# Antibody Fv mutants against the Andromedavirus tail assembly chaperone

Target, the tail assembly chaperone from Andromedavirus: MDYLIKKSTQEITVMGRKIQVKNLSHGEKGSAMSIAMKIDPMSRTSSIDAMLLVTAQTAASIVDWDLVGEDGKKLPISVETLNNVLSPQFVEELIEVVQEKTQSGITESEKKA

Starting Fv (heavy chain H:, light chain L:, each numbered sequentially): VH: QVQLVQSGAEVKKPGASVKVSCKASGYIDDLDFINWMRQAPGQGLEWMGWIYNLNSDTTYADKFQGRVTFTLDTSISTAYMELSRLRSDDTAVYYCARQAFIQGLGWVVDIWGQGTLVTVSS VL: DVVMTQSPLSLPVTLGQPASISCRSSQSVSVRPKLSFLHWYLQKPGQSPQLLIYEASNRASGVPDRFSGSGSGTDFTLKISRVEAEDVGVYYCMQIFQSPPTFGQGTKLEIK

The two are predicted to dock like this:
Amino acid sequence: MDYLIKKSTQEITVMGRKIQVKNLSHGEKGSAMSIAMKIDPMSRTSSIDAMLLVTAQTAASIVDWDLVGEDGKKLPISVETLNNVLSPQFVEELIEVVQEKTQSGITESEKKA
Amino acid sequence: QVQLVQSGAEVKKPGASVKVSCKASGYIDDLDFINWMRQAPGQGLEWMGWIYNLNSDTTYADKFQGRVTFTLDTSISTAYMELSRLRSDDTAVYYCARQAFIQGLGWVVDIWGQGTLVTVSS
Amino acid sequence: DVVMTQSPLSLPVTLGQPASISCRSSQSVSVRPKLSFLHWYLQKPGQSPQLLIYEASNRASGVPDRFSGSGSGTDFTLKISRVEAEDVGVYYCMQIFQSPPTFGQGTKLEIK
């Protein structure tokens, strides 16, 4: 289907678990930014939570995994799972590997269109 | 090859306002931010705030809150900074700069306008 | 606000010799050791700042490999292995980890 956006996924391994990852679409980048954006109601200024942005980007980059909860059911791929279900050690390695496999090494602004 | 081209130098009296324009020549992603910085003569860089291209949400540094306004006109790819109630210590070169999103990492301020000298003198 | 402290503020260097610039932040600007929201800029005389190093250690496009950055957490270093005449200017570190973004005071590099 030459008229569709080509989707490219790759497999990574984190602590023995296979995880499928992708580059973010424009819409997914926008959604991650929206999750990380905060507005201080006292000052009426916005700010970006860098930790949450990294977590949201990581969750959005994950296509599939075989991780299961205590009930044996597959864990949802979400910021909630990364923040509140998975161990801090696993999440730290997950973020690192996802960033290494999806990082361009240069800014988007330095790429020619 | 994005370039940011700013409006020309301005001379103002104390109490006046100034509006600096910043036009992008090329594609600016609506997920990017436009930052504003200034640099007084012989001094370092000072961040004034940013505006989010997608929705025009603004953040102003506390020092400028209440005196500065950032706006966008997306139809002509131009950002504006307006600073009111000017004082002599507002004499500086004012810069716009693009903050670009980097997948997997975050963002960086990578492209700067040429600067606009604003001189405030009585 | 995160205070960025550069050292030295004035750096006279002989052509061909190495140079080193320190940037220290008042609190961590790293999400993790390999992800620091710390950038380096060079402002050549009469020009606007230009990006040199992003995220502590990545050279921007077109930046010569004699420039390198290192560090994490609160302590960062920019190194020039062999200073050339075109390296003259003021070097700034910038953090964008916490709002508001803040700059170091600048380090003026001159050829002596």

All structures and binding changes here are computational predictions, and none is confirmed by measurement.

1. L:R32->T, in CDR-L1, appears to improve predicted binding greatly over the starting design. The arginine rests against target E92, I95 and E96 and hydrogen-bonds to Q99. Threonine keeps that packing and bonds to E96 instead, while the backbones of L:K34 and H:L105 gain bonds to target E96 and Q99 respectively. A short polar side chain probably lets the loop settle better against this helix. The mutant becomes the best design so far.

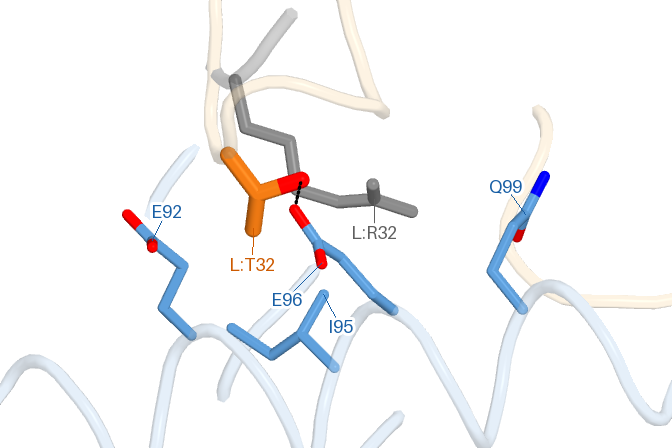
L:R32->T, with the old side chain in gray, the new one in orange, and target E92, I95, E96 and Q99 in blue. Dashes in these pictures mark polar contacts in a single prediction; some don't hold up in repeat predictions, and the text doesn't count them.

2. Introducing H:Y52->T, in CDR-H2, is predicted to lower binding. The tyrosine lies against target M33 and M37, whereas threonine only grazes M37. Aromatic rings pair well with methionine, and threonine is probably too short to cover this patch. Tyrosine stays.

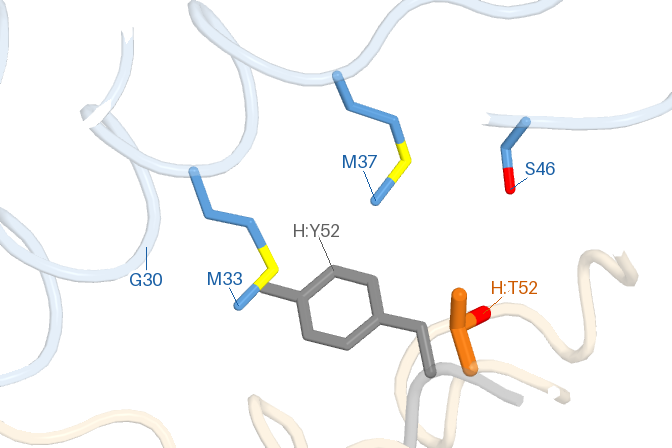
H:Y52->T with target G30, M33, M37 and S46.

3. The H:D110->R mutant is set against the best design so far, and its computed binding is about the same. This CDR-H3 aspartate sits near the like-charged target E110, while arginine just brushes target I106. Removing the apparent repulsion brings no clear benefit, and the replacement is dropped.

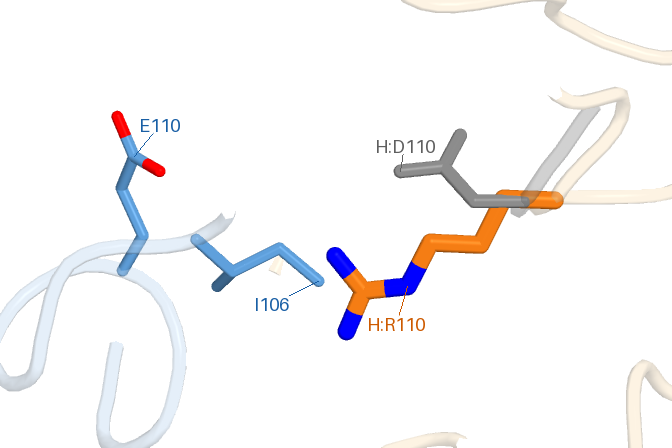
H:D110->R with target I106 and E110.

4. L:P33->S, in CDR-L1, appears to have little effect on predicted binding. Proline's packing against target E92 gives way to hydrogen bonds with E92 and E96, while the H:L105 backbone loses its bond to target Q99. The gains and losses may cancel, and proline stays.

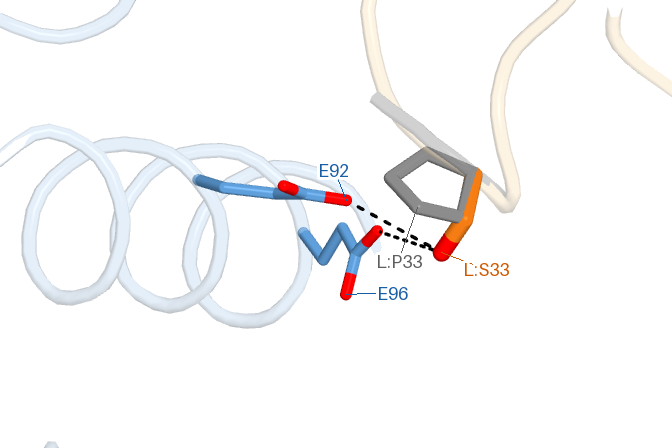
L:P33->S with target E92 and E96.

5. Introducing H:I102->T, in CDR-H3, is expected to raise binding. Isoleucine leans on target T107; with threonine, the residue's backbone hydrogen-bonds to target K29 and T107. Its neighbors H:F101 and H:Q103 also form main-chain bonds with target T107 and G105 respectively. The smaller, more polar residue may help CDR-H3 lie along this target loop. The replacement is carried forward.

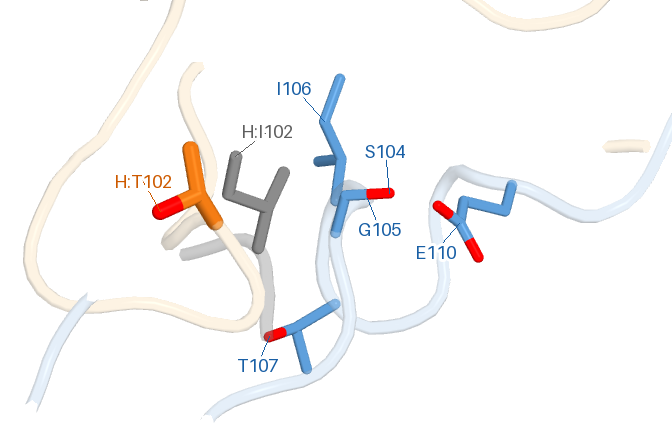
H:I102->T with target S104, G105, I106, T107 and E110.

6. The mutant combining H:L31->E and H:D110->N is compared with the best design so far, and its predicted binding is far inferior. In CDR-H1, leucine covers target H26, K29 and G30, but glutamate loses G30. H:N110 contacts target E110, where the aspartate touches I106, and H:F101 loses target Q57. A charge in place of snug nonpolar packing is a plausible cause, although neither replacement is tested alone. Both are dropped.

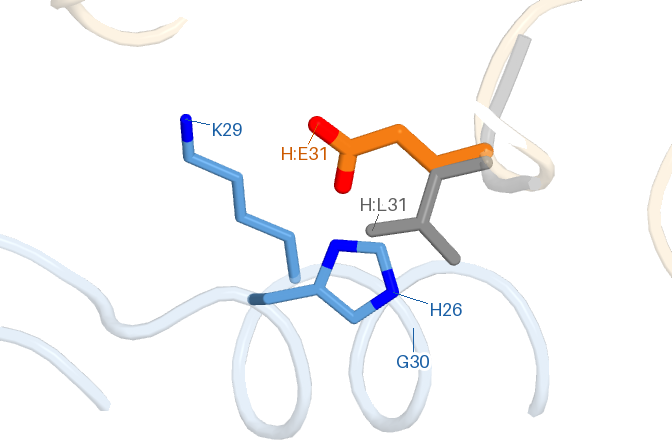
H:L31->E with target H26, K29 and G30.

7. L:S99->Y, in CDR-L3, appears to make no real difference to modelled binding. Serine skims target S47 and I48, and tyrosine makes fuller contact with S47. A ring against this small polar residue seems to add little, so serine stays.

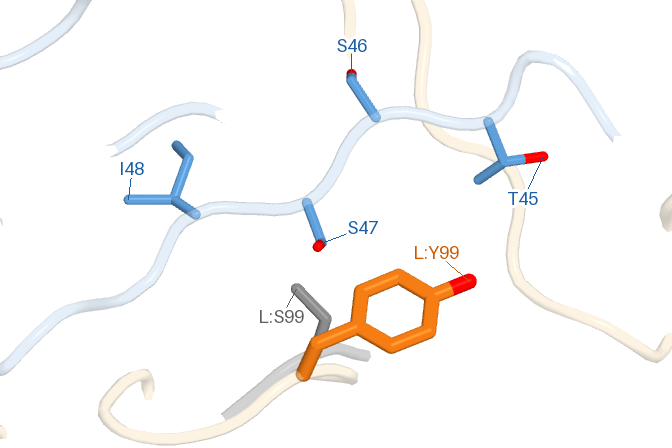
L:S99->Y with target T45, S46, S47 and I48.

8. Introducing H:G104->S, in CDR-H3, is predicted to weaken binding. Glycine lightly touches target K29, Q57, Q99, T102 and Q103, while serine's faint contacts are with target Q99, S104 and G105. The adjacent H:L105 loses its packing against target V98 and its backbone bond to Q99. The loop may need glycine's small size or flexibility here, and glycine is retained.

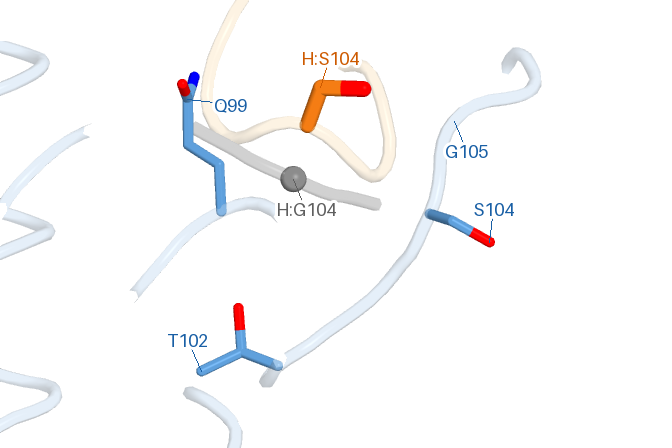
H:G104->S with target Q99, T102, S104 and G105.

9. Set against the best design so far, the L:S61->G mutant is essentially indistinguishable in predicted binding. Neither residue holds a lasting target contact from this CDR-L2 position. The hydrogen bonds between H:F101 and target T107 disappear at no evident cost. The replacement is not kept.

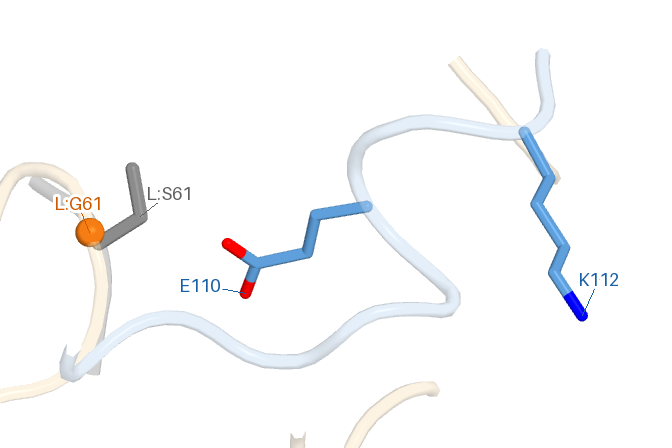
L:S61->G with target E110 and K112.

10. H:R98->S, at the base of CDR-H3, appears to have little effect on computed binding. Arginine hydrogen-bonds to target S109, whereas serine has no stable partner on the target, which suggests that the bond is dispensable. Arginine stays.

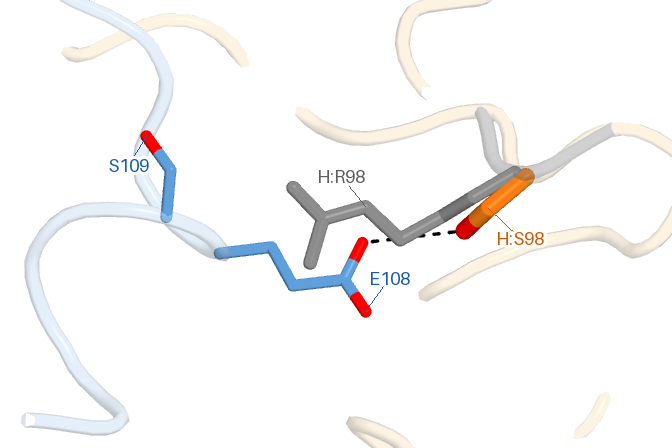
H:R98->S with target E108 and S109.

11. Introducing H:F33->M together with H:T102->W is expected to lower binding. The CDR-H1 phenylalanine spans target M33, M37 and I48, of which methionine keeps only I48. H:W102 rests on target I106 but lacks the backbone bonds to K29 and T107. Reduced hydrophobic coverage, added bulk in CDR-H3, or both could be responsible. Neither replacement is kept.

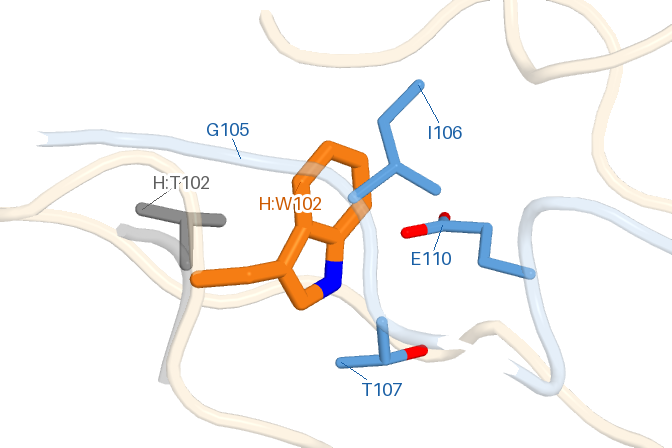
H:T102->W with target G105, I106, T107 and E110.

12. The H:D110->V mutant is weighed against the best design so far, and its predicted binding is comparable. Aspartate contacts target I106, while valine makes no persistent contact. Neither that packing nor the charge seems to matter much, and aspartate stays.

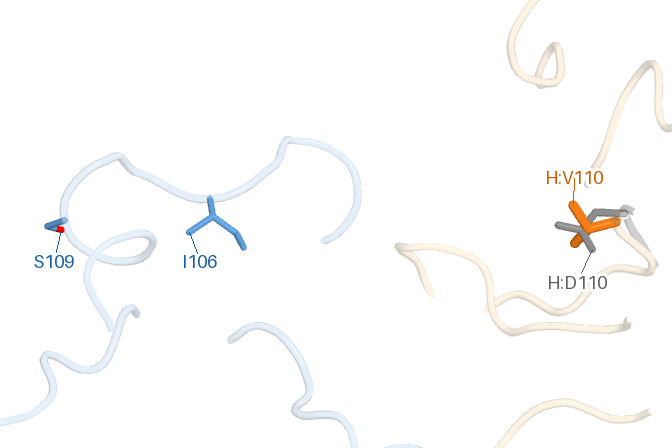
H:D110->V with target I106 and S109.

13. H:D110->T appears to leave predicted binding about where it is. Threonine touches target A113 in place of I106, and main-chain pairing between CDR-H3 and target G105 and T107 is lost. Together with the arginine and valine mutants, this points to a tolerant position. The replacement is dropped.

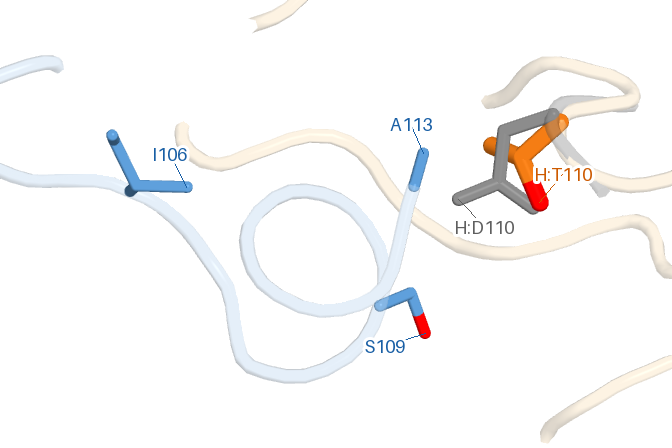
H:D110->T with target I106, S109 and A113.

14. Introducing L:Y54->N, in the framework, is predicted to leave binding intact. Tyrosine lies against target G105 and I106 and hydrogen-bonds to the G105 backbone. Asparagine maintains none of this, so the ring's hold on the target loop probably contributes little. Asparagine is not carried forward.

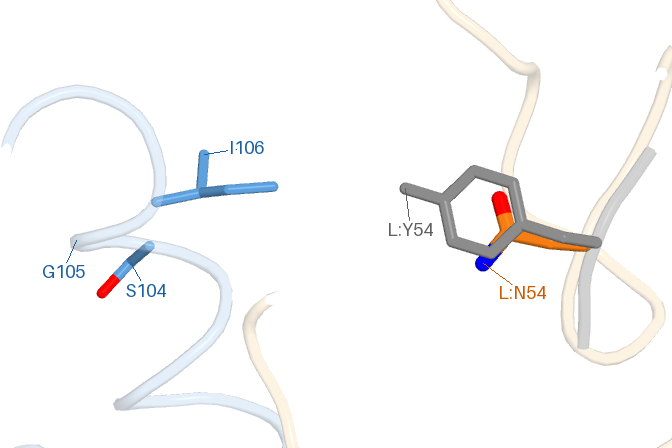
L:Y54->N with target S104, G105 and I106.

15. Compared with the best design so far, the L:P33->Q mutant shows much the same computed binding. Proline's contact with target E92 is exchanged for bonds from the glutamine backbone to E92 and E96. As with serine, extra hydrogen bonds here seem to offer no net gain, and proline stays.

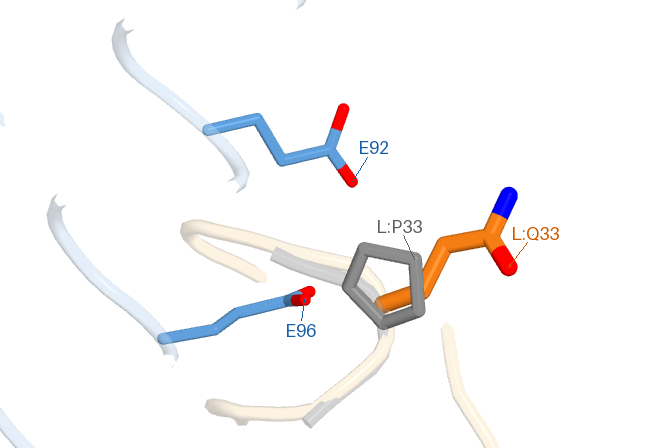
L:P33->Q with target E92 and E96.

16. H:D29->K combined with H:T102->N appears to impair predicted binding severely. The CDR-H1 aspartate hydrogen-bonds to target H26, whereas lysine finds no lasting partner. H:N102 touches target K29 but lacks the backbone bonds to K29 and T107. The Fv shifts on the target, with H:L31 losing target G30 and H:F33 losing target M37. A positive charge may be unwelcome near target H26 and K29, but the effects of the replacements cannot be separated. Both are dropped.

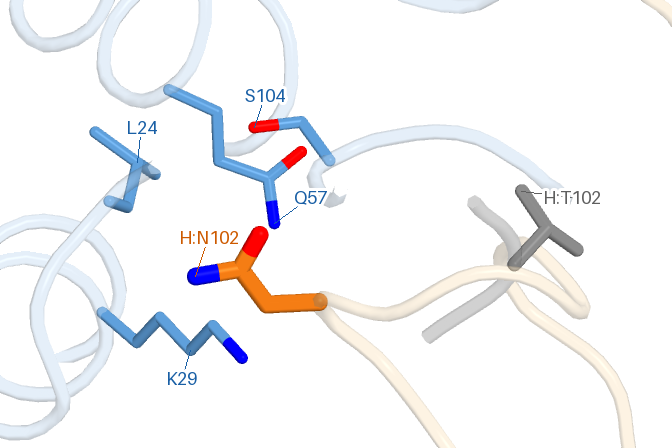
H:T102->N with target L24, K29, Q57 and S104, the old binder superimposed on the new pose.

17. Introducing H:W107->L together with L:Y54->F is predicted to raise binding. In CDR-H3, leucine contacts target M33, I48 and L53 just as tryptophan does. L:F54 lacks the hydroxyl, loses the bond to target G105, and only brushes Q103 and G105. Elsewhere, L:F97 gains contact with target M51, while H:F101 loses its bonds to target T107. Leucine may fit the hydrophobic patch with less crowding, but neither replacement is isolated, so the gain belongs to the pair. Both are kept.

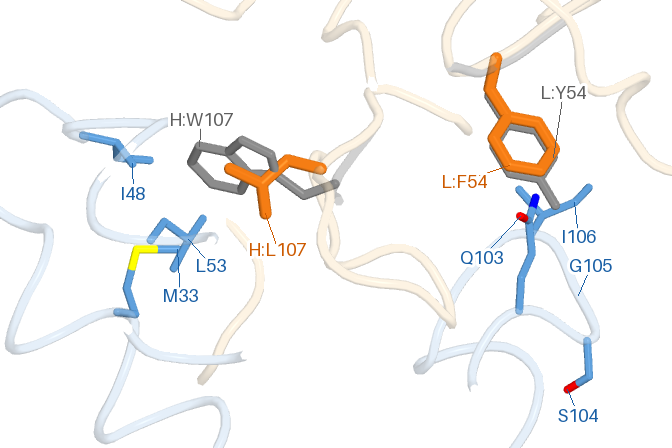
H:W107->L and L:Y54->F with target M33, I48, L53, Q103, G105 and I106.

The best design overall carries L:R32->T, H:I102->T, H:W107->L and L:Y54->F, and its predicted binding is far better than that of the start.

Final sequence: VH: QVQLVQSGAEVKKPGASVKVSCKASGYIDDLDFINWMRQAPGQGLEWMGWIYNLNSDTTYADKFQGRVTFTLDTSISTAYMELSRLRSDDTAVYYCARQAFTQGLGLVVDIWGQGTLVTVSS VL: DVVMTQSPLSLPVTLGQPASISCRSSQSVSVTPKLSFLHWYLQKPGQSPQLLIFEASNRASGVPDRFSGSGSGTDFTLKISRVEAEDVGVYYCMQIFQSPPTFGQGTKLEIK

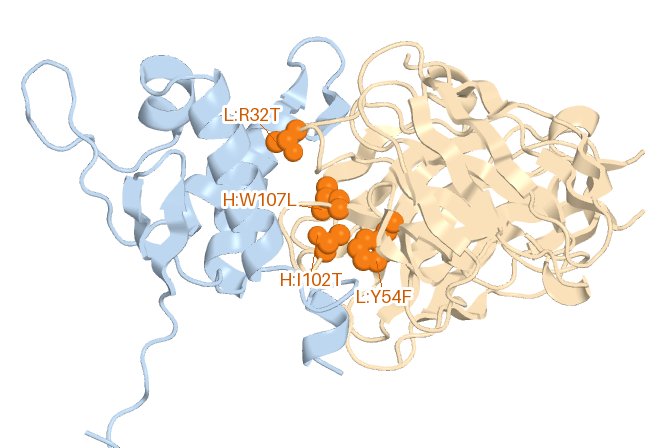
The final complex, with the target in pale blue, the binder in pale orange, and side chains that differ from the start as orange spheres.

Against this target, the predictions favor a hydrophobic center. H:F33, H:W50, H:Y52, H:F101 and H:L107 together cover target M33, M37, I48 and L53. An aromatic ring is preferred to a short polar side chain at H:52, while leucine serves well at H:107, at least alongside L:F54.

Around this center, they favor compact residues: threonine at L:32 against the target helix bearing E92 and E96, threonine at H:102, and glycine at H:104, next to where H:L105 meets target V54, V98 and Q99. Near target H26, they favor keeping the acidic H:D29 and the nonpolar H:L31, although that evidence, like the evidence for H:F33, comes from paired replacements.

The changes to avoid are shrinking H:Y52, adding a side chain at H:G104 and, less certainly, placing a positive charge at H:29, an acid at H:31, or tryptophan or asparagine at H:102. Single replacements at H:98, H:110, L:33, L:54, L:61 and L:99 barely move predicted binding, even when they make or break hydrogen bonds, so fit appears to matter more here than any added polar contact.